# Designing a minibinder for ribosome-recycling factor

The target is ribosome-recycling factor from Thermomicrobium roseum.

Target sequence: MIDEILRDAEQRMKKSIELLRQELAGIRAGRAAPSLLEHLEVNYYGTPTPLNQLATISAPEARLLVVQVWDRNAVSAVEKAIRQSELGLNPSVDGQTLRIQLPPLTEERRRQLVKLVHEEVEETKVAIRNIRRDALADIKELLKNKEISEDDERRAEQRLQDLTNRYIAEADKLGKQKEHDILEI

Starting binder sequence: MNRAELKKFRRKVLIAGAAMPVMDYEERQAFKEFLEKALESDISDELRELTEEAVALLEELKSSRGPEAGELIGQIEEKAEAIVRQAEKDLAQ

This is the structural model for those sequences.
Amino acid sequence: MIDEILRDAEQRMKKSIELLRQELAGIRAGRAAPSLLEHLEVNYYGTPTPLNQLATISAPEARLLVVQVWDRNAVSAVEKAIRQSELGLNPSVDGQTLRIQLPPLTEERRRQLVKLVHEEVEETKVAIRNIRRDALADIKELLKNKEISEDDERRAEQRLQDLTNRYIAEADKLGKQKEHDILEI
Amino acid sequence: MNRAELKKFRRKVLIAGAAMPVMDYEERQAFKEFLEKALESDISDELRELTEEAVALLEELKSSRGPEAGELIGQIEEKAEAIVRQAEKDLAQ
Repeated sequence: MIDEILRDAEQRMKKSIELLRQELAGIRAGRAAPSLLEHLEVNYYGTPTPLNQLATISAPEARLLVVQVWDRNAVSAVEKAIRQSELGLNPSVDGQTLRIQLPPLTEERRRQLVKLVHEEVEETKVAIRNIRRDALADIKELLKNKEISEDDERRAEQRLQDLTNRYIAEADKLGKQKEHDILEI
Repeated sequence: MNRAELKKFRRKVLIAGAAMPVMDYEERQAFKEFLEKALESDISDELRELTEEAVALLEELKSSRGPEAGELIGQIEEKAEAIVRQAEKDLAQ
């Protein structure tokens, strides 16, 4: 019946939005995290010691790591370990605090990521419109078979259009939120 | 490699290129292996050349540290951008 057709369409549209959410979440991989440094081995009084046992590591910004070394006598060893690591990092030292500024996104790279977000959103909107088309065909088949009236068909089409519009707007909202997040990288 | 596969390839290279400065060893290995698998596919000569260059840089990075590692990371980022641009050209055909 009409309610089943619309419920199926909505469930499929929700699935499309969930897939978009997952795809956009994957774009967050460019943010610095304390885990990058946590297991870096430091020569601490002759003993290889993981950095997270010598310091508090934080990421106050997307491309900034801050290492607050607990033992002032270990600061030089921590700096050396970071600087000489395979990670290609260049710490600056201020007392017991090391700041590691990672290269920010270039404008070109940011533009490419935003373009990718736009493409993902458009593909989702196409999928949503295809679901509308399939549901519309099912509604029209009911009319052709005389299972519903012309008035029933018109009301169902309006409900389907309203449903479609809501999920299109949700896709746009997710895209805009992700574009805002990319500004922080 | 078909159109859908090439789009996925471009996506992963773009994201990985953006993440290069924040990748650990295991992430770098995964990216290198991803590129190596793409080289087993039928891709354009231009895309193949750029991808082989990125793989070579990632291999050299495995034995590099300090300023040398930082320089290689930057070169890999540049190569990733070139790969993305070439993949876009290939998709436009």

Every structure here, and every gain, loss or lack of change, is computed rather than measured.

## Binder helix 1 and the loop that follows

Trial 1, R11K+V22I, is predicted to bind worse than the starting design, which remains the parent sequence. In binder helix 1, lysine keeps arginine's salt bridges to target E23 and E120 but loses a hydrogen bond to the E23 backbone. In the following loop, I22 adds packing against target L36 and L102. The extra contact brings no net benefit, and neither mutation can be blamed alone.

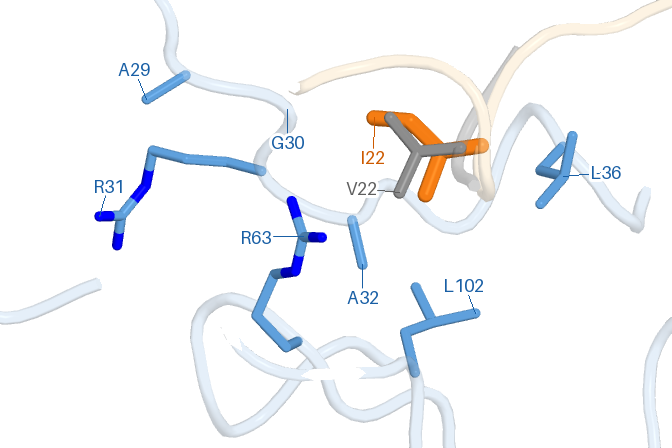
V22I near target G30, L36 and L102, with the old side chain gray, the new one orange and target residues blue. Only one of the repeated predictions is pictured each time, with dashes for its possible hydrogen bonds; only those that persist from model to model count as bonds in the text.

Trial 2, V22Q+A69K, is predicted to destabilize the complex greatly. Binder Q22 hydrogen-bonds to the backbone of target G30, and K69 in helix 4 forms a salt bridge with target E86. However, the glutamine also lies against target L36 and L102, and placing a polar amide among leucines may cost more than these bonds return.

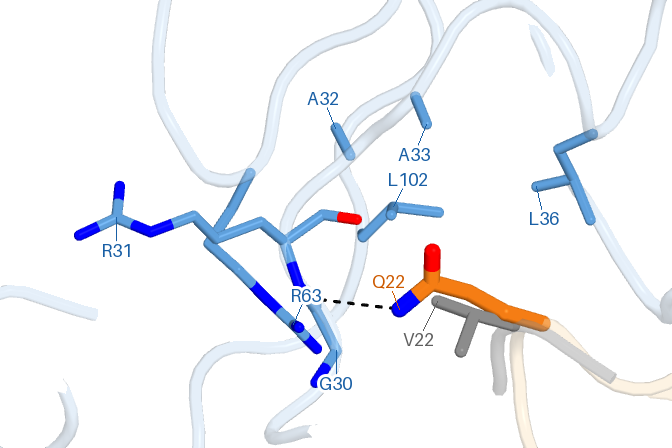
V22Q beside target G30, L36 and L102.

Trial 3, L14I+A19D, is predicted to bind better and becomes the parent sequence. Both positions lie in helix 1. Isoleucine touches target Q112, L113 and L116, as leucine did. Binder A19 hardly reached the target, whereas D19 pairs with the positive charge of target R28 and hydrogen-bonds to the backbone of target G30. These bonds plausibly explain the gain, although the mutations are not tested separately.

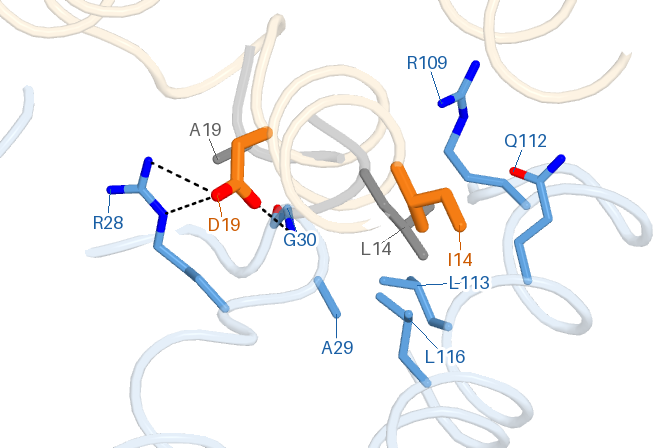
L14I+A19D with target R28, G30, Q112, L113 and L116.

In trial 4, D19V+S64E is predicted to destabilize the complex and is dropped. Valine rests against target R28 and G30 but can form neither of aspartate's polar bonds. Binder loop position 64 only grazes target E86 before and after, so position 19 is the likelier cause.

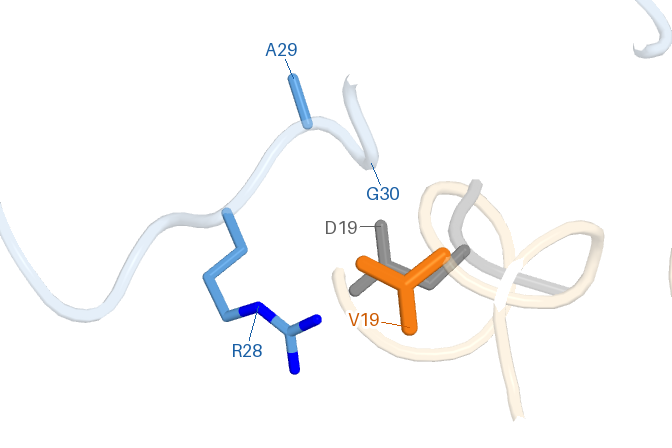
D19V next to target R28, A29 and G30.

Trial 5, A18Q+V22S, is predicted to bind far worse. Binder Q18 keeps alanine's contacts with target A29, R109 and L113, while S22 exchanges packing on target G30 for a hydrogen bond to target R28. Binder I14 loses its hold on target Q112, L113 and L116. The larger glutamine may displace helix 1, or serine may offer too little nonpolar surface.

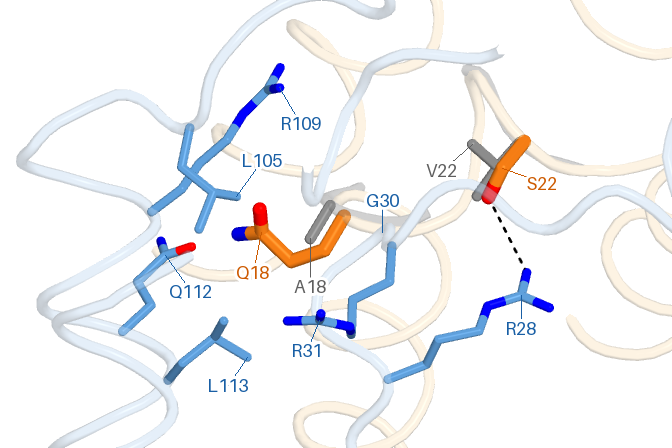
A18Q+V22S among target R28, G30, R109 and L113.

Trial 6, V22W+I73L, leaves predicted binding about the same, so the parent sequence stays. Tryptophan spreads across target L36, L65, I100 and L102, a hydrophobic patch suited to its ring, while position 73 in binder helix 4 remains peripheral. Binder D19 and E27 lose their salt bridges to target R28, perhaps offsetting the added packing.

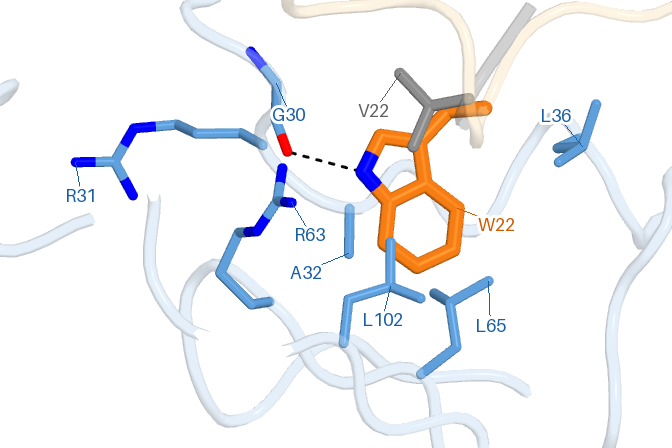
V22W with target G30, L36, R63, L65 and L102.

## The binder loop around position 66

Trial 7, G66I+I73N, is predicted to bind worse. The backbone of binder G66 hydrogen-bonds to that of target S85; isoleucine loses this bond and leans on target R83 and Q84. Binder N73 makes little contact. A side chain that branches so near the backbone may restrict the loop's ability to make such bonds.

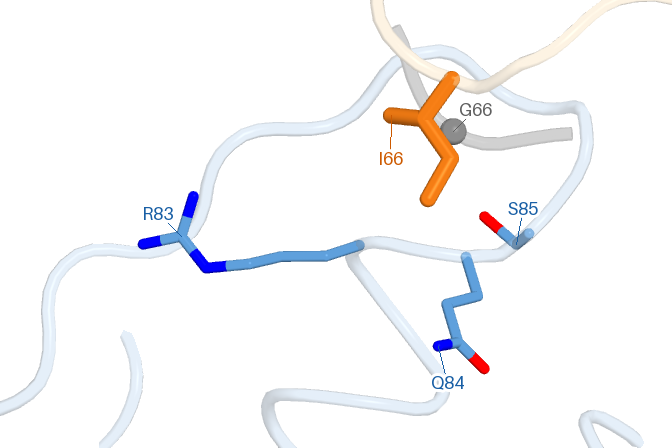
G66I alongside target R83, Q84 and S85.

With D19S+G66W, trial 8 is predicted to bind about as well as the parent sequence and is not kept. Binder S19 gives up the salt bridge but hydrogen-bonds to the backbone of target R28 and G30. Binder W66 makes a backbone bond with target R83 and covers target G88, L89 and N90. A loss and a gain may cancel, or both mutations may be neutral.

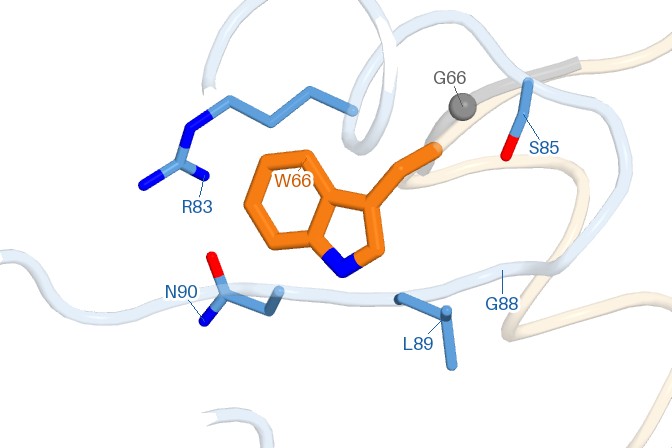
G66W near target R83, G88, L89 and N90.

## Binder helix 1 and its neighbors

Trial 9, R11K+D24N, is predicted to stabilize the complex slightly, and both mutations are carried forward. Binder K11 again keeps the salt bridges to target E23 and E120 and the packing on target L116. Loop residue 24 sheds its charge while staying at the fringe of target L36. The contacts do not explain the gain, but they show that lysine can do most of arginine's work.

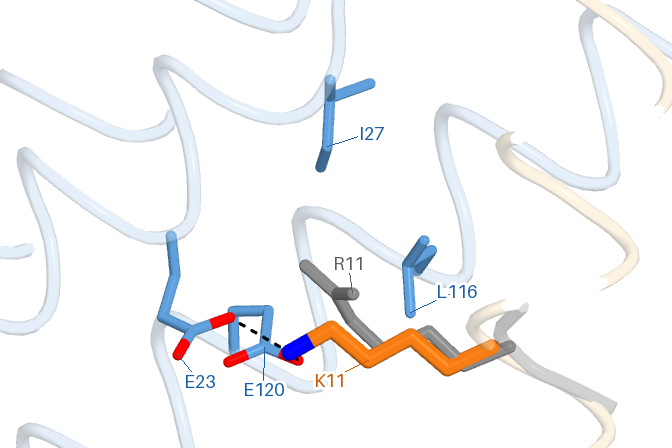
R11K with target E23, I27, L116 and E120.

For trial 10, D19N+P21V, the prediction is worse binding. Asparagine preserves hydrogen bonds to the backbone of target A29 and G30 but has no charge to pair with target R28. Binder V21 touches target P103, while binder G17 and A18 lose contacts with target R109. Either the missing charge or a loop loosened by removing proline could be responsible.

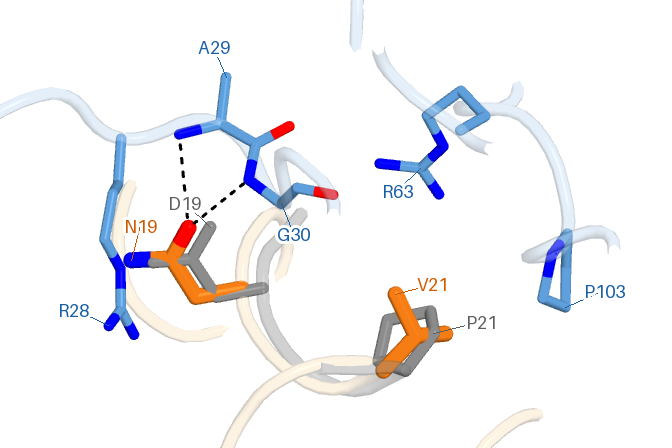
D19N+P21V beside target R28, A29, G30 and P103.

Trial 11, Y25A+E77Q, is predicted to bind slightly better and becomes the parent sequence. In binder helix 2, Y25 had no lasting target contact, and alanine only brushes target E86. In helix 4, Q77 packs against target R109, replacing a hydrogen bond from the binder backbone. These small shifts give no clear reason for the improvement.

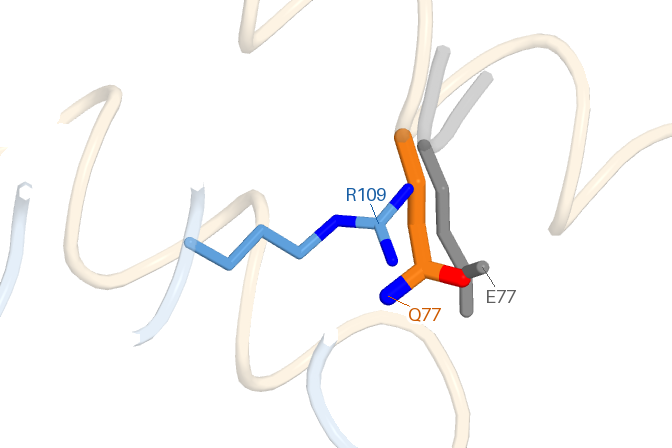
E77Q next to target R109.

Trial 12, I14A+G70A, is predicted to stabilize the complex slightly, and the pair is kept. Binder A14 gives up packing on target Q112 and L113, while A70 in helix 4 now meets target G88 and binder A18 reaches target L105. Alanine favors helices more than glycine or isoleucine does, so steadier helices or a closer fit may contribute.

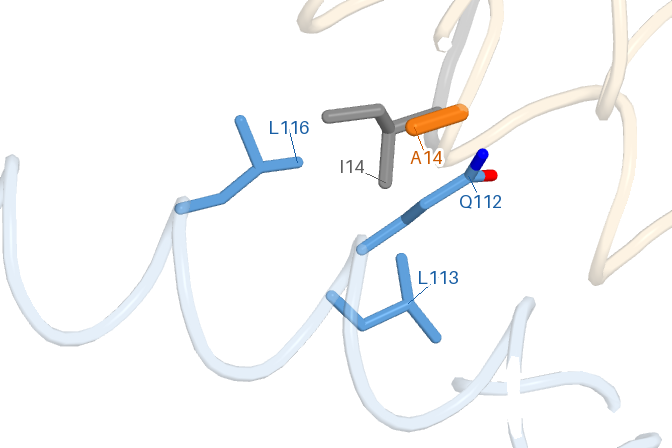
I14A facing target Q112, L113 and L116.

## Binder helix 4 and the interface rim

Trial 13, S64A+E88N, has essentially no effect on predicted binding and is set aside. Binder position 64 stays marginal. In helix 4, N88 loses glutamate's salt bridges to target R111 and K115, and the bridges to target R28 also disappear. Charge pairs can be worth little when water competes for them, which may apply here.

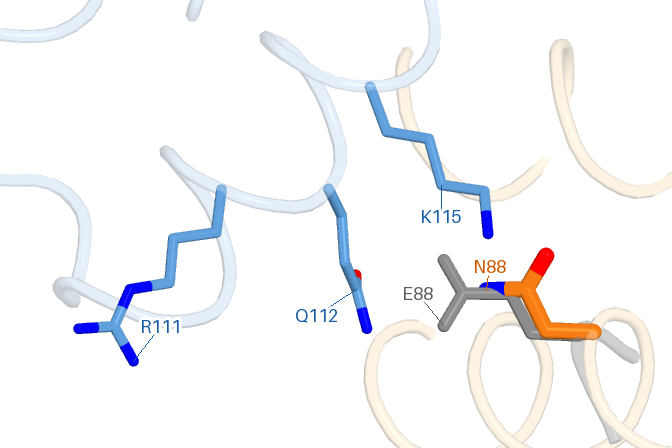
E88N near target R111, Q112 and K115.

Trial 14, D19N+E88D, is predicted to destabilize the complex greatly. Binder N19 again lacks the bridge to target R28, and the shorter D88 reaches target K115 but not R111. Binder A18 also loses packing on target A29 and L105. Since position 88 tolerates asparagine, D19N is the stronger suspect, perhaps partly because A18 is disturbed, as in trial 10.

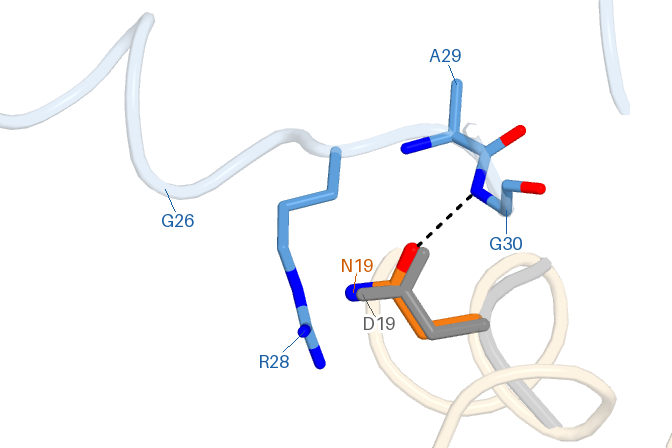
D19N with target G26, R28, A29 and G30.

In trial 15, E81Y+V84Q is predicted to bind worse. Tyrosine hydrogen-bonds to target E108 and Q112 but forfeits the salt bridge to target R109, and glutamine loses valine's packing on target Q112. Binder K11 also leaves target E23 and L116, suggesting that these helix 4 mutations alter how helix 1 sits.

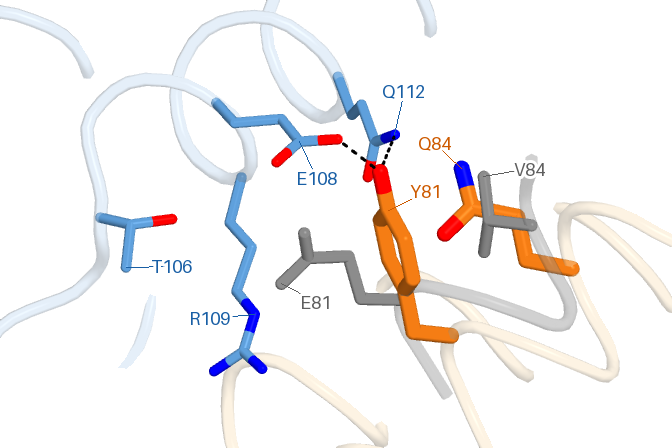
E81Y+V84Q opposite target E108, R109 and Q112.

Trial 16, R65Y+G66N, is predicted to leave stability about unchanged and is not adopted. Binder Y65 loses arginine's packing on target S85. Binder N66 trades the backbone bond with S85 for a hydrogen bond to the backbone of target L89. As in trial 8, an alternative anchor for the loop seems to suffice.

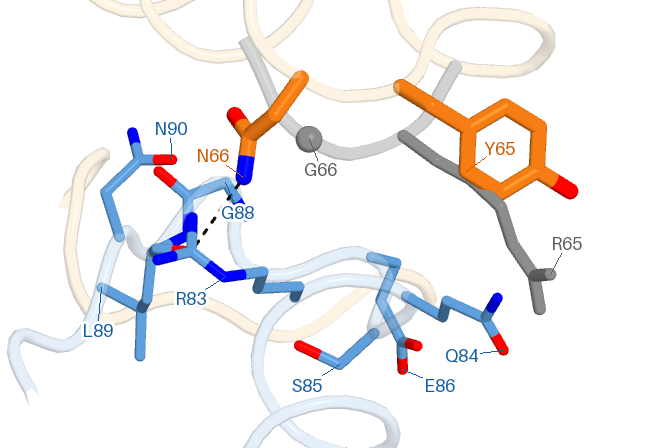
R65Y+G66N among target Q84, S85, G88 and L89.

Trial 17, E27Y+E88Q, is predicted to bind much like the parent sequence, which is retained. In binder helix 2, Y27 loses the salt bridge to target R28 and finds no stable partner, and binder D19 loses its bridge too. Binder Q88 rests against target K115 without pairing charges. Binder R65 and R85 gain bridges to target E86 and E108, respectively, which may compensate.

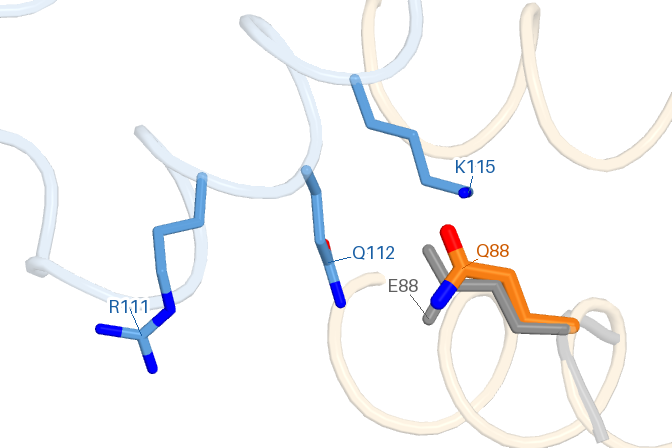
E88Q beside target R111, Q112 and K115.

## The interface as a whole

The highest-ranked variant comes from trial 12. It differs from the start by R11K+L14A+A19D+D24N+Y25A+G70A+E77Q and is predicted to bind far better.

Final binder sequence: MNRAELKKFRKKVAIAGADMPVMNAEERQAFKEFLEKALESDISDELRELTEEAVALLEELKSSRGPEAAELIGQIQEKAEAIVRQAEKDLAQ

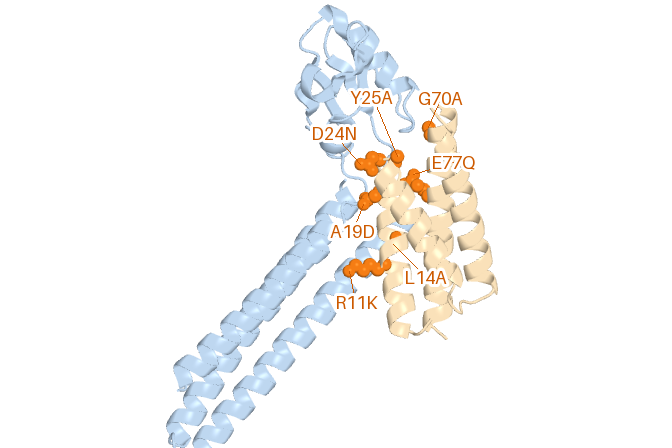
The final complex, with the target pale blue, the binder pale orange and side chains that differ from the start as orange spheres.

Along binder helix 1, the predictions favor a pattern of positive, nonpolar and then negative side chains. R10 and K11 face target E119, E23 and E120; I15 packs against target I27 and L116; and a small A18 fits among target A29, L105 and L113. Positions 10 and 15 are never varied, and alanine is enough at 14. Aspartate is favored at 19, against target R28 and G30. Variants with valine or asparagine there rank lower, although serine is tolerated alongside G66W and the salt bridge itself sometimes disappears without penalty.

In the binder loops, the predictions favor a nonpolar residue at 22, near target G30 and L36. Valine suffices, larger side chains show no advantage, and both variants with a polar residue there rank far lower. Position 66 does best with a hydrogen bond to the target backbone, which glycine, tryptophan and asparagine make and isoleucine does not.

On binder helix 4, the favored design has A70 against target G88, an acidic E81 at target R109 and a nonpolar V84 on target Q112, while the charge at 88 appears dispensable. Because every trial pairs mutations, these preferences are inferences. The predictions argue most strongly against the pairs that put a polar side chain at 22 or asparagine at 19, and they do not reward extra contact for its own sake.